The nanobody covered a largely helical patch on its target, a cytochrome c domain-containing protein from Thermodesulfobacteriota. A methionine and several aromatic side chains gave this surface a nonpolar middle, with charged residues and neighboring loops around it.

Target sequence: MQVPWNEFRTIILLVSISALIAGCSTPQGNPEDGKRWYTMHNCFACHGPNGNDGKAPEINQPQMNFRSFLSIIRDANSPIMPKYPEEKIPKQDVADIYAWLKSK

Starting nanobody sequence: QVQLVESGGGLVQAGGSLRLSCAASGSISSINTVGWYRQAPGKERELVAAIGVRDGSTYYADSVKGRFTISRDNAKNTVYLQMNSLKPEDTAVYYCAAFDPDIRRLYWGQGTQVTVSS

Structure prediction before any mutation:
């Protein structure tokens, strides 16, 4: 009874790749709390109820990492989008919004 | 110091309609968003609909789109939830919530029971 060495190495490589991707994961956010904060901060007025169905840029399923997303929330460098400092939207609430938008 | 009083709940047969009201009073000038949440027995409270107080923009959960309509009367400081085509799954305590972004405070009403019989 022989187990092919190549198949064993392939399984190990796939597991290793998955671990590397998980190790670069975004901060832990709660998507249900994210929906609450997205809604209560009235983000849907410009970005739409799903983050892709308003007049402002689509933000559902963001391609950027959390650090970049947070930076935009603090200052989008836009005359239209408000700046949201930590005292208005704490980092954890931004992480929740990010998690919710990634799930869209 | 914001008080929210819900009304309009009750017992209704499936397919029926109800209109909920949320009357707000107190220091409401900073409130930017009013929402309706619901909580069924044994479940977490979930957001159903919301309205931007100043611009009238609306949000609906997927489960209620096309059946529920949120609206406001700023002269009365009241937000309404028109619930049509009610289903047994809509049975819950419905809560009004108002958000003050200046102090990051979410105010809650006492809740009003909605029961939809089959």

All structures and effects described here came from computation, not from experiment. Each mutant was compared with the parent sequence, meaning the best design up to that point. Residues were numbered sequentially along each chain, without an antibody numbering scheme.

The first mutant combined G35S, Y59F and F99I. In the binder, Gly35 grazed target Met40, Tyr59 lay against target Lys35, Thr39, Phe44 and Pro49, and Phe99 met target Trp37, Met40 and His41. This mutant was expected to bind far more weakly than the parent sequence and was dropped. It could not be placed reliably on the target, and the three changes could not be judged separately.

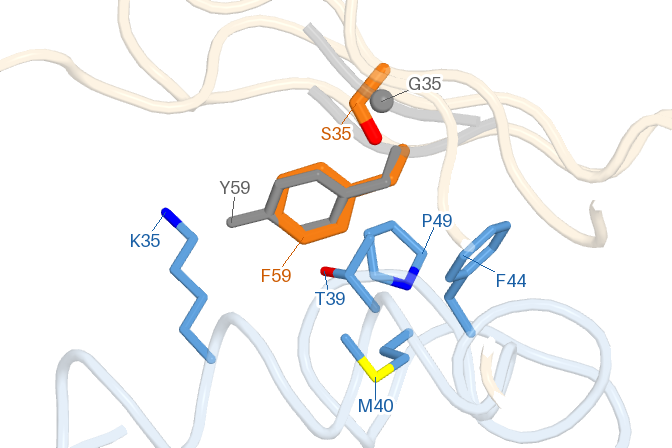
Binder changes Y59F and G35S, with old side chains in gray, new ones in orange, and target Lys35, Thr39, Met40, Phe44 and Pro49 in blue. Each close-up shows one of several predicted models, with close polar atoms joined by dashes; the discussion ignores those that don't recur across predictions.

D55T changed a CDR2 aspartate that only brushed target Asn42 and Ala45. The computed verdict was that it made little difference, so Asp55 stayed. The threonine rested on target Ala45, and binder Tyr37 gained contact with target Met40. The negative charge at this peripheral position seemed dispensable.

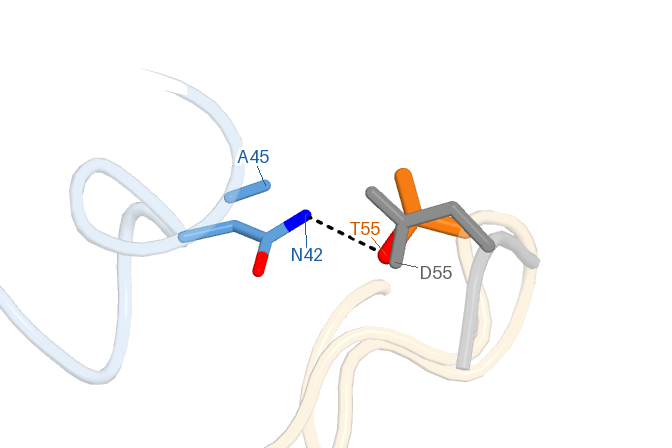
Binder change D55T beside target Asn42 and Ala45.

S57D, Y59N and R104E came together. Binder Ser57 touched target Phe44 and Ala45, Tyr59 covered the patch around target Thr39, and Arg104 in CDR3 leaned on target Lys88 and Pro90. Next to the parent sequence, the mutant was predicted to bind far worse. No dependable complex emerged; altering CDR2 and CDR3 at once may have loosened both sides of the interface.

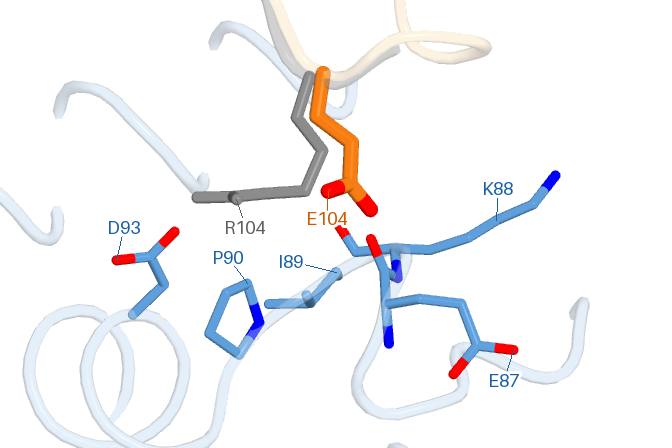
R104E, overlaid on the parent's pose, near target Glu87, Lys88, Pro90 and Asp93.

S57K alone replaced the small serine that sat against target Phe44 and Ala45. Weaker binding than that of the parent sequence was expected. The new contacts were uncertain, but a long, charged lysine was plausibly hard to accommodate so close to these nonpolar side chains.

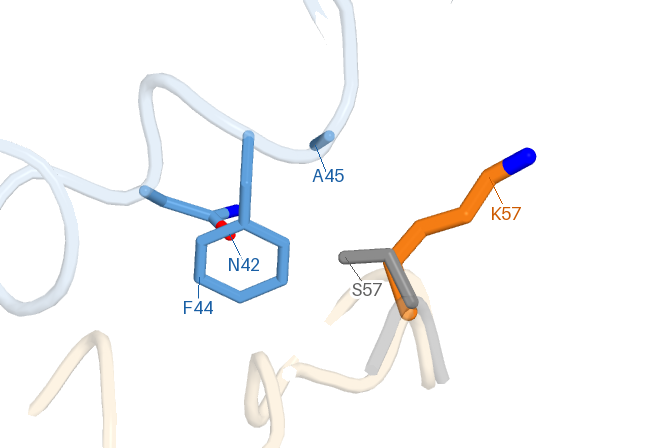
Binder change S57K with target Asn42, Phe44 and Ala45.

F99I was then tried by itself, removing the CDR3 ring that met target Trp37, Met40 and His41. The prediction judged it severely detrimental, and no convincing binding mode remained. Isoleucine is also hydrophobic, but it branches at the beta carbon, right beside the backbone, and that shape probably fitted poorly. This change alone could have accounted for the first mutant's result.

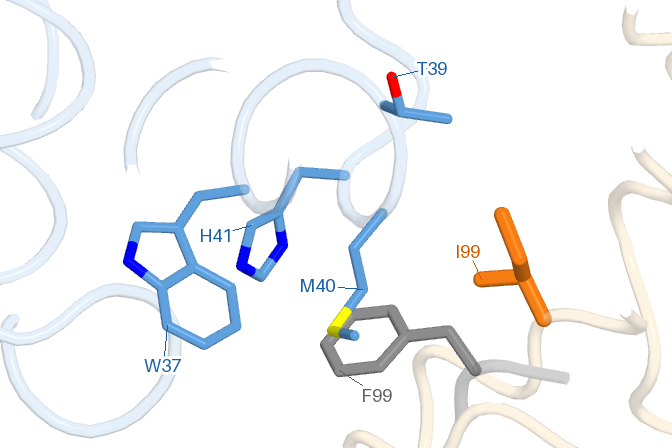
Binder change F99I facing target Trp37, Thr39, Met40 and His41.

Another mutant carried G52I, S57K and L106I. Binder Gly52 skimmed target Asn42 and Phe44, Ser57 adjoined target Phe44 and Ala45, and Leu106 pressed on target Arg36 and Met40. Modelled binding was much poorer than for the parent sequence, with no settled orientation. Since the loss exceeded that from S57K alone, one or both isoleucines likely added to it.

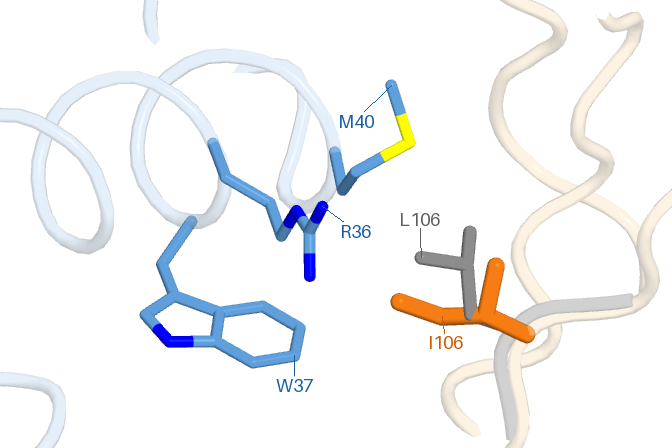
L106I, superimposed on the parent's pose, with target Arg36, Trp37 and Met40.

R104D exchanged the arginine lying along target Lys88 and Pro90 for a short acid. The mutant was expected to bind far more weakly than the parent sequence. Its contacts could not be assigned, but aspartate presumably lacked the reach to cover that loop, and target Glu87 and Asp93 may have repelled it.

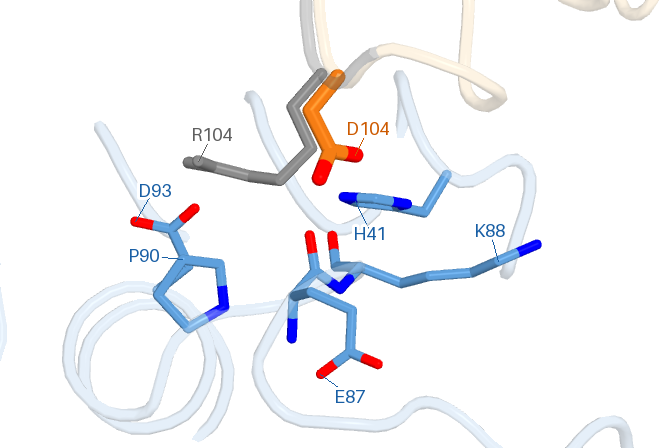
R104D, placed on the parent's pose, among target His41, Glu87, Lys88, Pro90 and Asp93.

D55E added one methylene group to the binder residue at the fringe of target Asn42 and Ala45. The computed verdict was detrimental, and the complex became uncertain. The light original contacts did not explain this. Because threonine had been tolerated and glutamate kept the charge, extra length was the likelier cause.

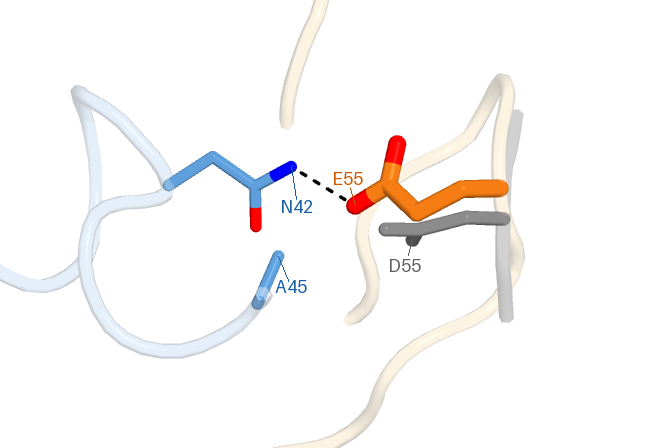
Binder change D55E next to target Asn42 and Ala45.

G52Y, F99L and R104Y altered, respectively, the glycine near target Asn42 and Phe44, the ring over target Trp37, Met40 and His41, and the arginine on target Lys88 and Pro90. Relative to the parent sequence, predicted binding was far worse. There was no trustworthy structure to inspect. Either tyrosine might have crowded the interface, but no single change could be blamed.

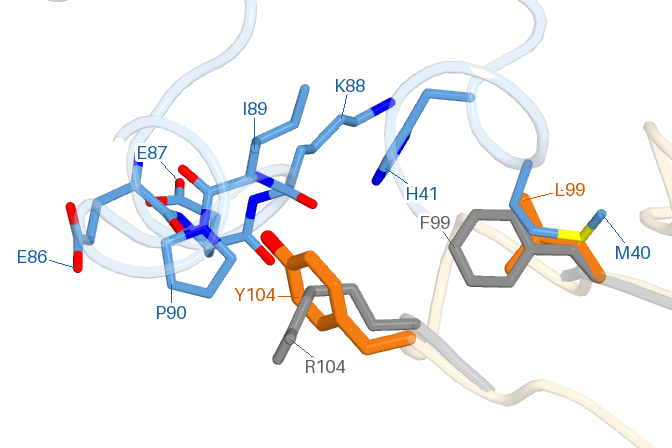
R104Y and F99L, overlaid on the parent's pose, with target Met40, His41 and Glu86 through Pro90.

A related mutant joined A50Y to G52Y and R104E. Binder Ala50 lightly touched target Thr39, Met40 and Phe44, Gly52 lay close to target Asn42 and Phe44, and Arg104 met target Lys88 and Pro90. A much weaker hold than the parent sequence's was expected, and the placement was unresolved. Two large rings in place of very small residues could have held CDR2 off the surface, although the charge reversal was also suspect.

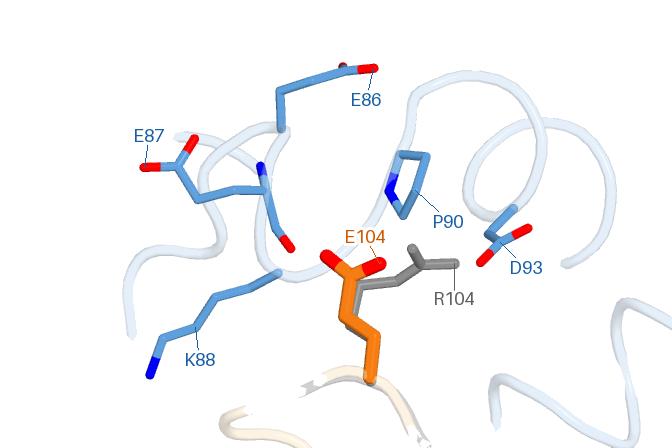
R104E, set on the parent's pose, near target Glu86, Glu87, Lys88, Pro90 and Asp93.

R104N put a neutral amide where arginine had contacted target Lys88 and Pro90. The prediction rated it strongly detrimental and offered no reliable contacts. Asparagine is about the size of aspartate but uncharged, so repulsion alone could not explain both results. Too little side chain to cover the target loop was a plausible common cause.

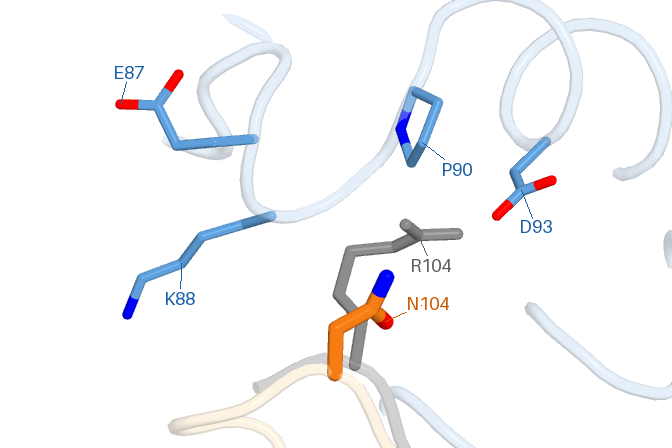
R104N, superimposed on the parent's pose, with target Glu87, Lys88, Pro90 and Asp93.

L106I, now on its own, swapped the CDR3 leucine on target Arg36 and Met40 for its isomer. Next to the parent sequence, it was predicted to bind far worse, with no well-defined complex. Size and hydrophobicity hardly changed, which suggested that moving the branch toward the backbone spoiled either the packing or the loop's conformation.

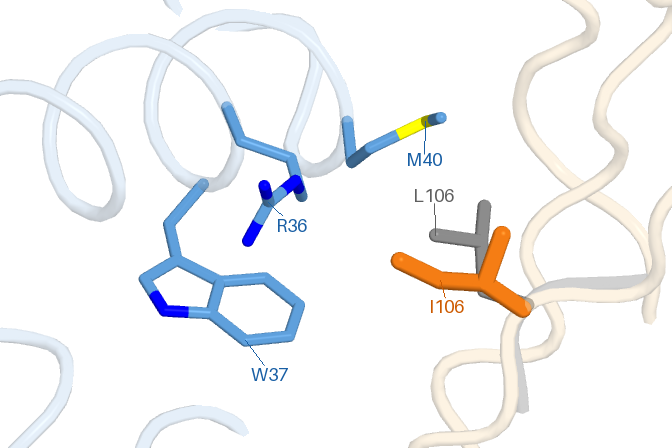
Binder change L106I against target Arg36, Trp37 and Met40.

I51T, R104M and L106F followed. Binder Ile51 had no lasting contact with the target, whereas Arg104 met target Lys88 and Pro90, and Leu106 met target Arg36 and Met40. The mutant was expected to bind much less tightly than the parent sequence, and its position stayed in doubt. The CDR3 replacements may have fitted badly, or threonine may have weakened the nanobody's own core beneath CDR2.

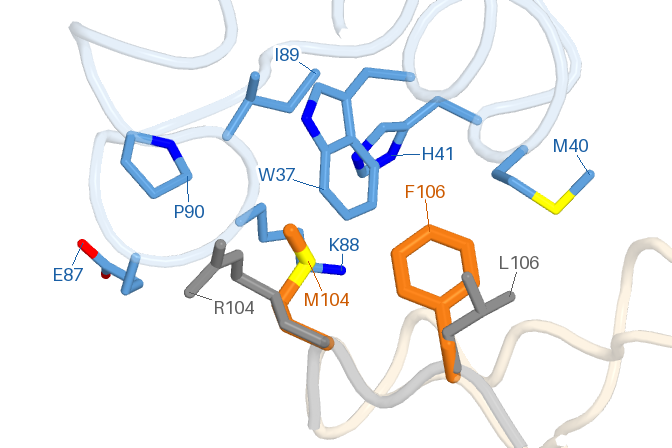
R104M and L106F, placed on the parent's pose, with target Trp37, Met40, His41 and Glu87 through Pro90.

I51E, S57T and R104G changed the same isoleucine, the serine on target Phe44 and Ala45, and the arginine on target Lys88 and Pro90. The computed verdict was heavily detrimental, so the starting design was still the parent sequence. No credible arrangement was found. Glycine left no side chain to meet the target loop, which probably mattered, though the other changes may have contributed.

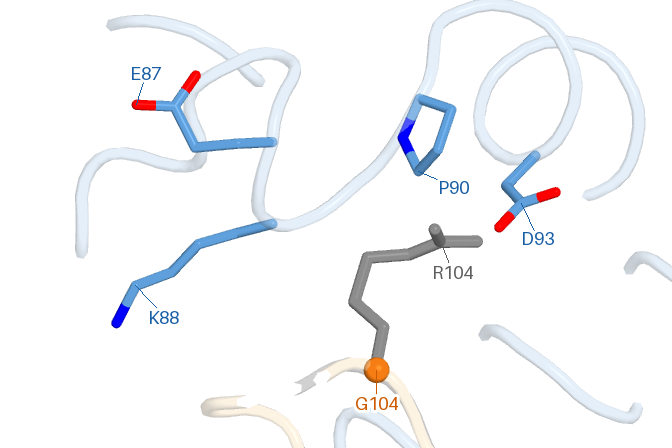
R104G, overlaid on the parent's pose, near target Glu87, Lys88, Pro90 and Asp93.

N32L replaced a CDR1 asparagine that hydrogen-bonded to the backbone of target Met40. The mutant was predicted to bind better than the parent sequence and took its place. Leucine gave up the hydrogen bond and settled against target His41 and Asn42. An exposed hydrogen bond often contributes little because water competes for it, so the added packing likely outweighed the loss.

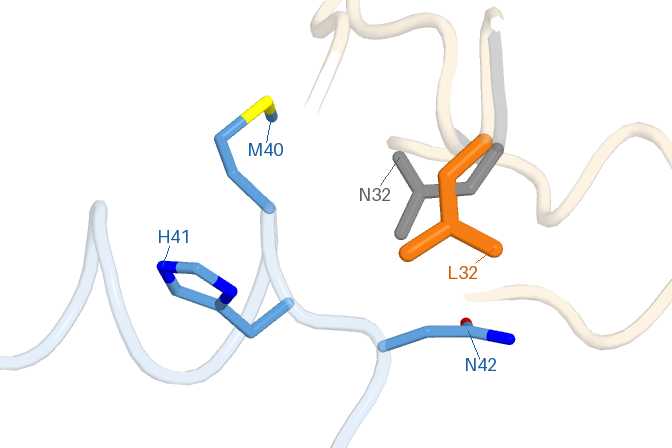
Binder change N32L beside target Met40, His41 and Asn42.

T58M, Y59E and R104H were made on that background. Binder Thr58 grazed target Phe44, and Tyr59 lay on target Thr39, Phe44 and Pro49. Binder Arg104 touched target Lys88 and Pro90 and, in this parent, hydrogen-bonded to the backbone of target Glu87. The mutant was expected to bind more tightly than the parent sequence, and all three changes were carried forward.

Binder Glu59 formed a salt bridge with target Lys35 and a hydrogen bond to target Thr39, while still touching target Phe44 and Pro49. Binder His104 lay against target Trp37 and Pro90 and hydrogen-bonded to target Asp93, whereas Met58 remained marginal. Elsewhere, binder Ala50 closed onto target Phe44, binder Tyr37 traded its hydrogen bond to target Arg36 for contact with target Met40, and binder Glu44 came near the like-charged target Glu32. Pairing polar groups while preserving packing probably explained the gain, but no change was tested alone.

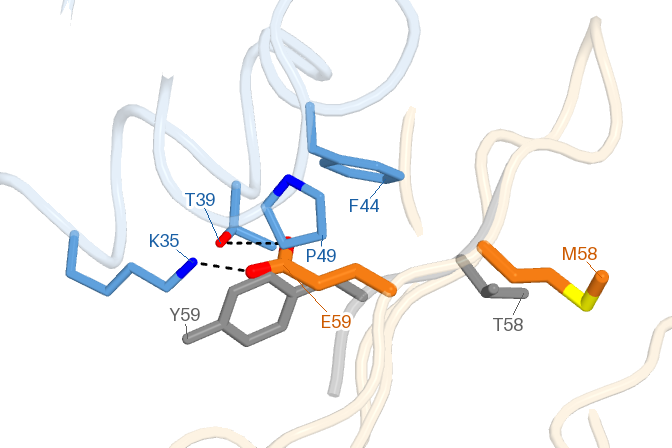
Binder changes Y59E and T58M with target Lys35, Thr39, Phe44 and Pro49.

F99L next replaced the ring that still touched target Trp37, Met40 and His41. The computed verdict was beneficial, and this mutant became the parent sequence. Leucine kept target Met40 and His41 but lost Trp37, so the contacts alone did not explain the gain. Branching farther from the backbone than isoleucine, it may have fitted the helix more comfortably, perhaps helped by binder His104 now covering target Trp37.

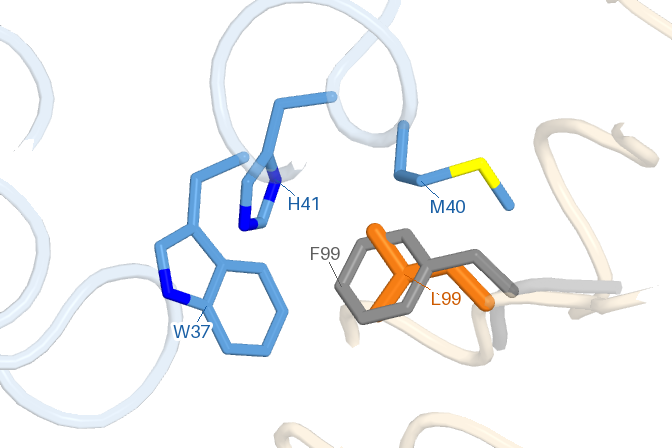
Binder change F99L facing target Trp37, Met40 and His41.

L32S, M58T and L99G were then combined. Binder Leu32 rested on target His41 and Asn42, Met58 brushed target Phe44, and Leu99 covered target Met40 and His41. Next to the parent sequence, modelled binding was far worse, and the mutant was discarded. No clear complex was obtained, but removing both leucines presumably stripped away much of the packing around target His41.

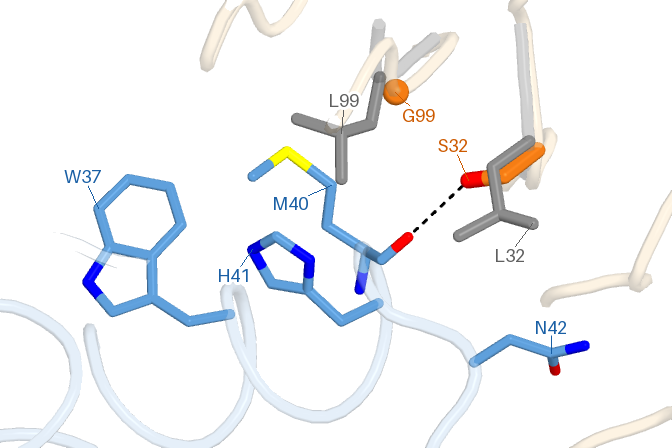
Binder changes L32S and L99G with target Trp37, Met40, His41 and Asn42.

Another mutant brought together L32F, S57E and D102E. Binder Leu32 touched target His41 and Asn42, Ser57 hydrogen-bonded to target Asn42 and touched target Ala45, and Asp102 formed a salt bridge with target Lys88. The mutant was expected to bind far more weakly than the parent sequence, which was retained. Its contacts were indeterminate. Every change enlarged a side chain already in contact, so crowding was a reasonable guess.

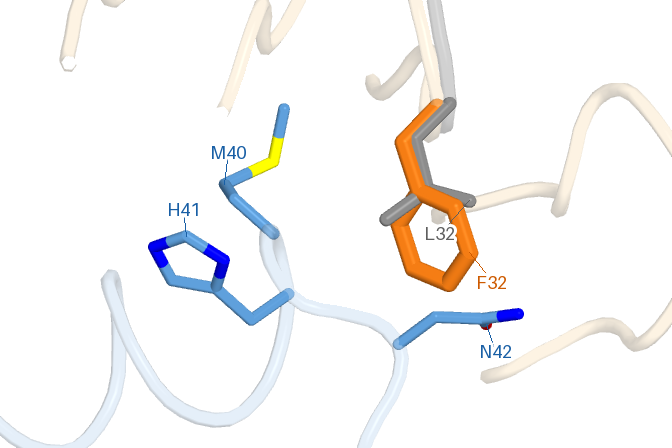
L32F, superimposed on the parent's pose, near target Met40, His41 and Asn42.

The best design overall carried N32L, T58M, Y59E, F99L and R104H. It was predicted to bind far better than the starting nanobody, although its interface was modelled with only moderate confidence.

Final nanobody sequence: QVQLVESGGGLVQAGGSLRLSCAASGSISSILTVGWYRQAPGKERELVAAIGVRDGSMEYADSVKGRFTISRDNAKNTVYLQMNSLKPEDTAVYYCAALDPDIHRLYWGQGTQVTVSS

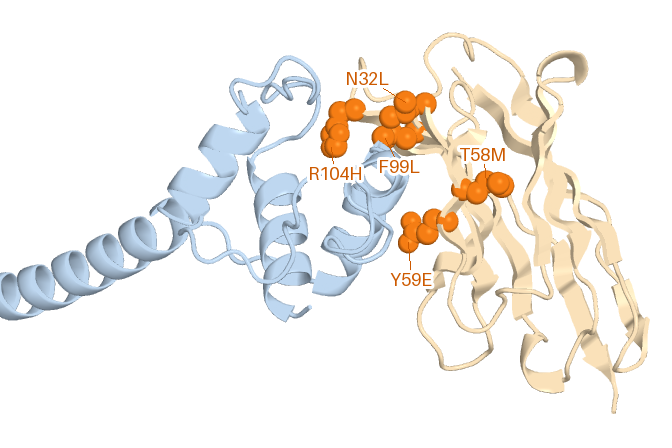
The whole final complex, with the target in pale blue, the binder in pale orange, and side chains that differ from the start as orange spheres.

Against this target, the predictions favored a closely fitted nonpolar center. Leucines at binder positions 32, 99 and 106 covered target Trp37, Met40, His41 and Asn42, while binder Thr33 held the backbone of target Met40. The binder's framework residues Tyr37, Leu47 and Trp108 lined the same helix. Around that center, the favored design offered matched polar partners: Glu59 for target Lys35 and Thr39, Asp55 and Ser57 for target Asn42, Asp102 for target Lys88, and His104 for target Asp93, with its ring also covering target Trp37 and Pro90.

The predictions disfavored beta-branched isoleucine at binder positions 99 and 106, short aspartate or asparagine at 104, and the longer glutamate at 55 or lysine at 57. Bulky residues at binder positions 50 and 52 also looked risky, though they appeared only alongside other changes. Shape seemed to count for more than chemical class, since even a swap between isomers was enough to undo the predicted fit.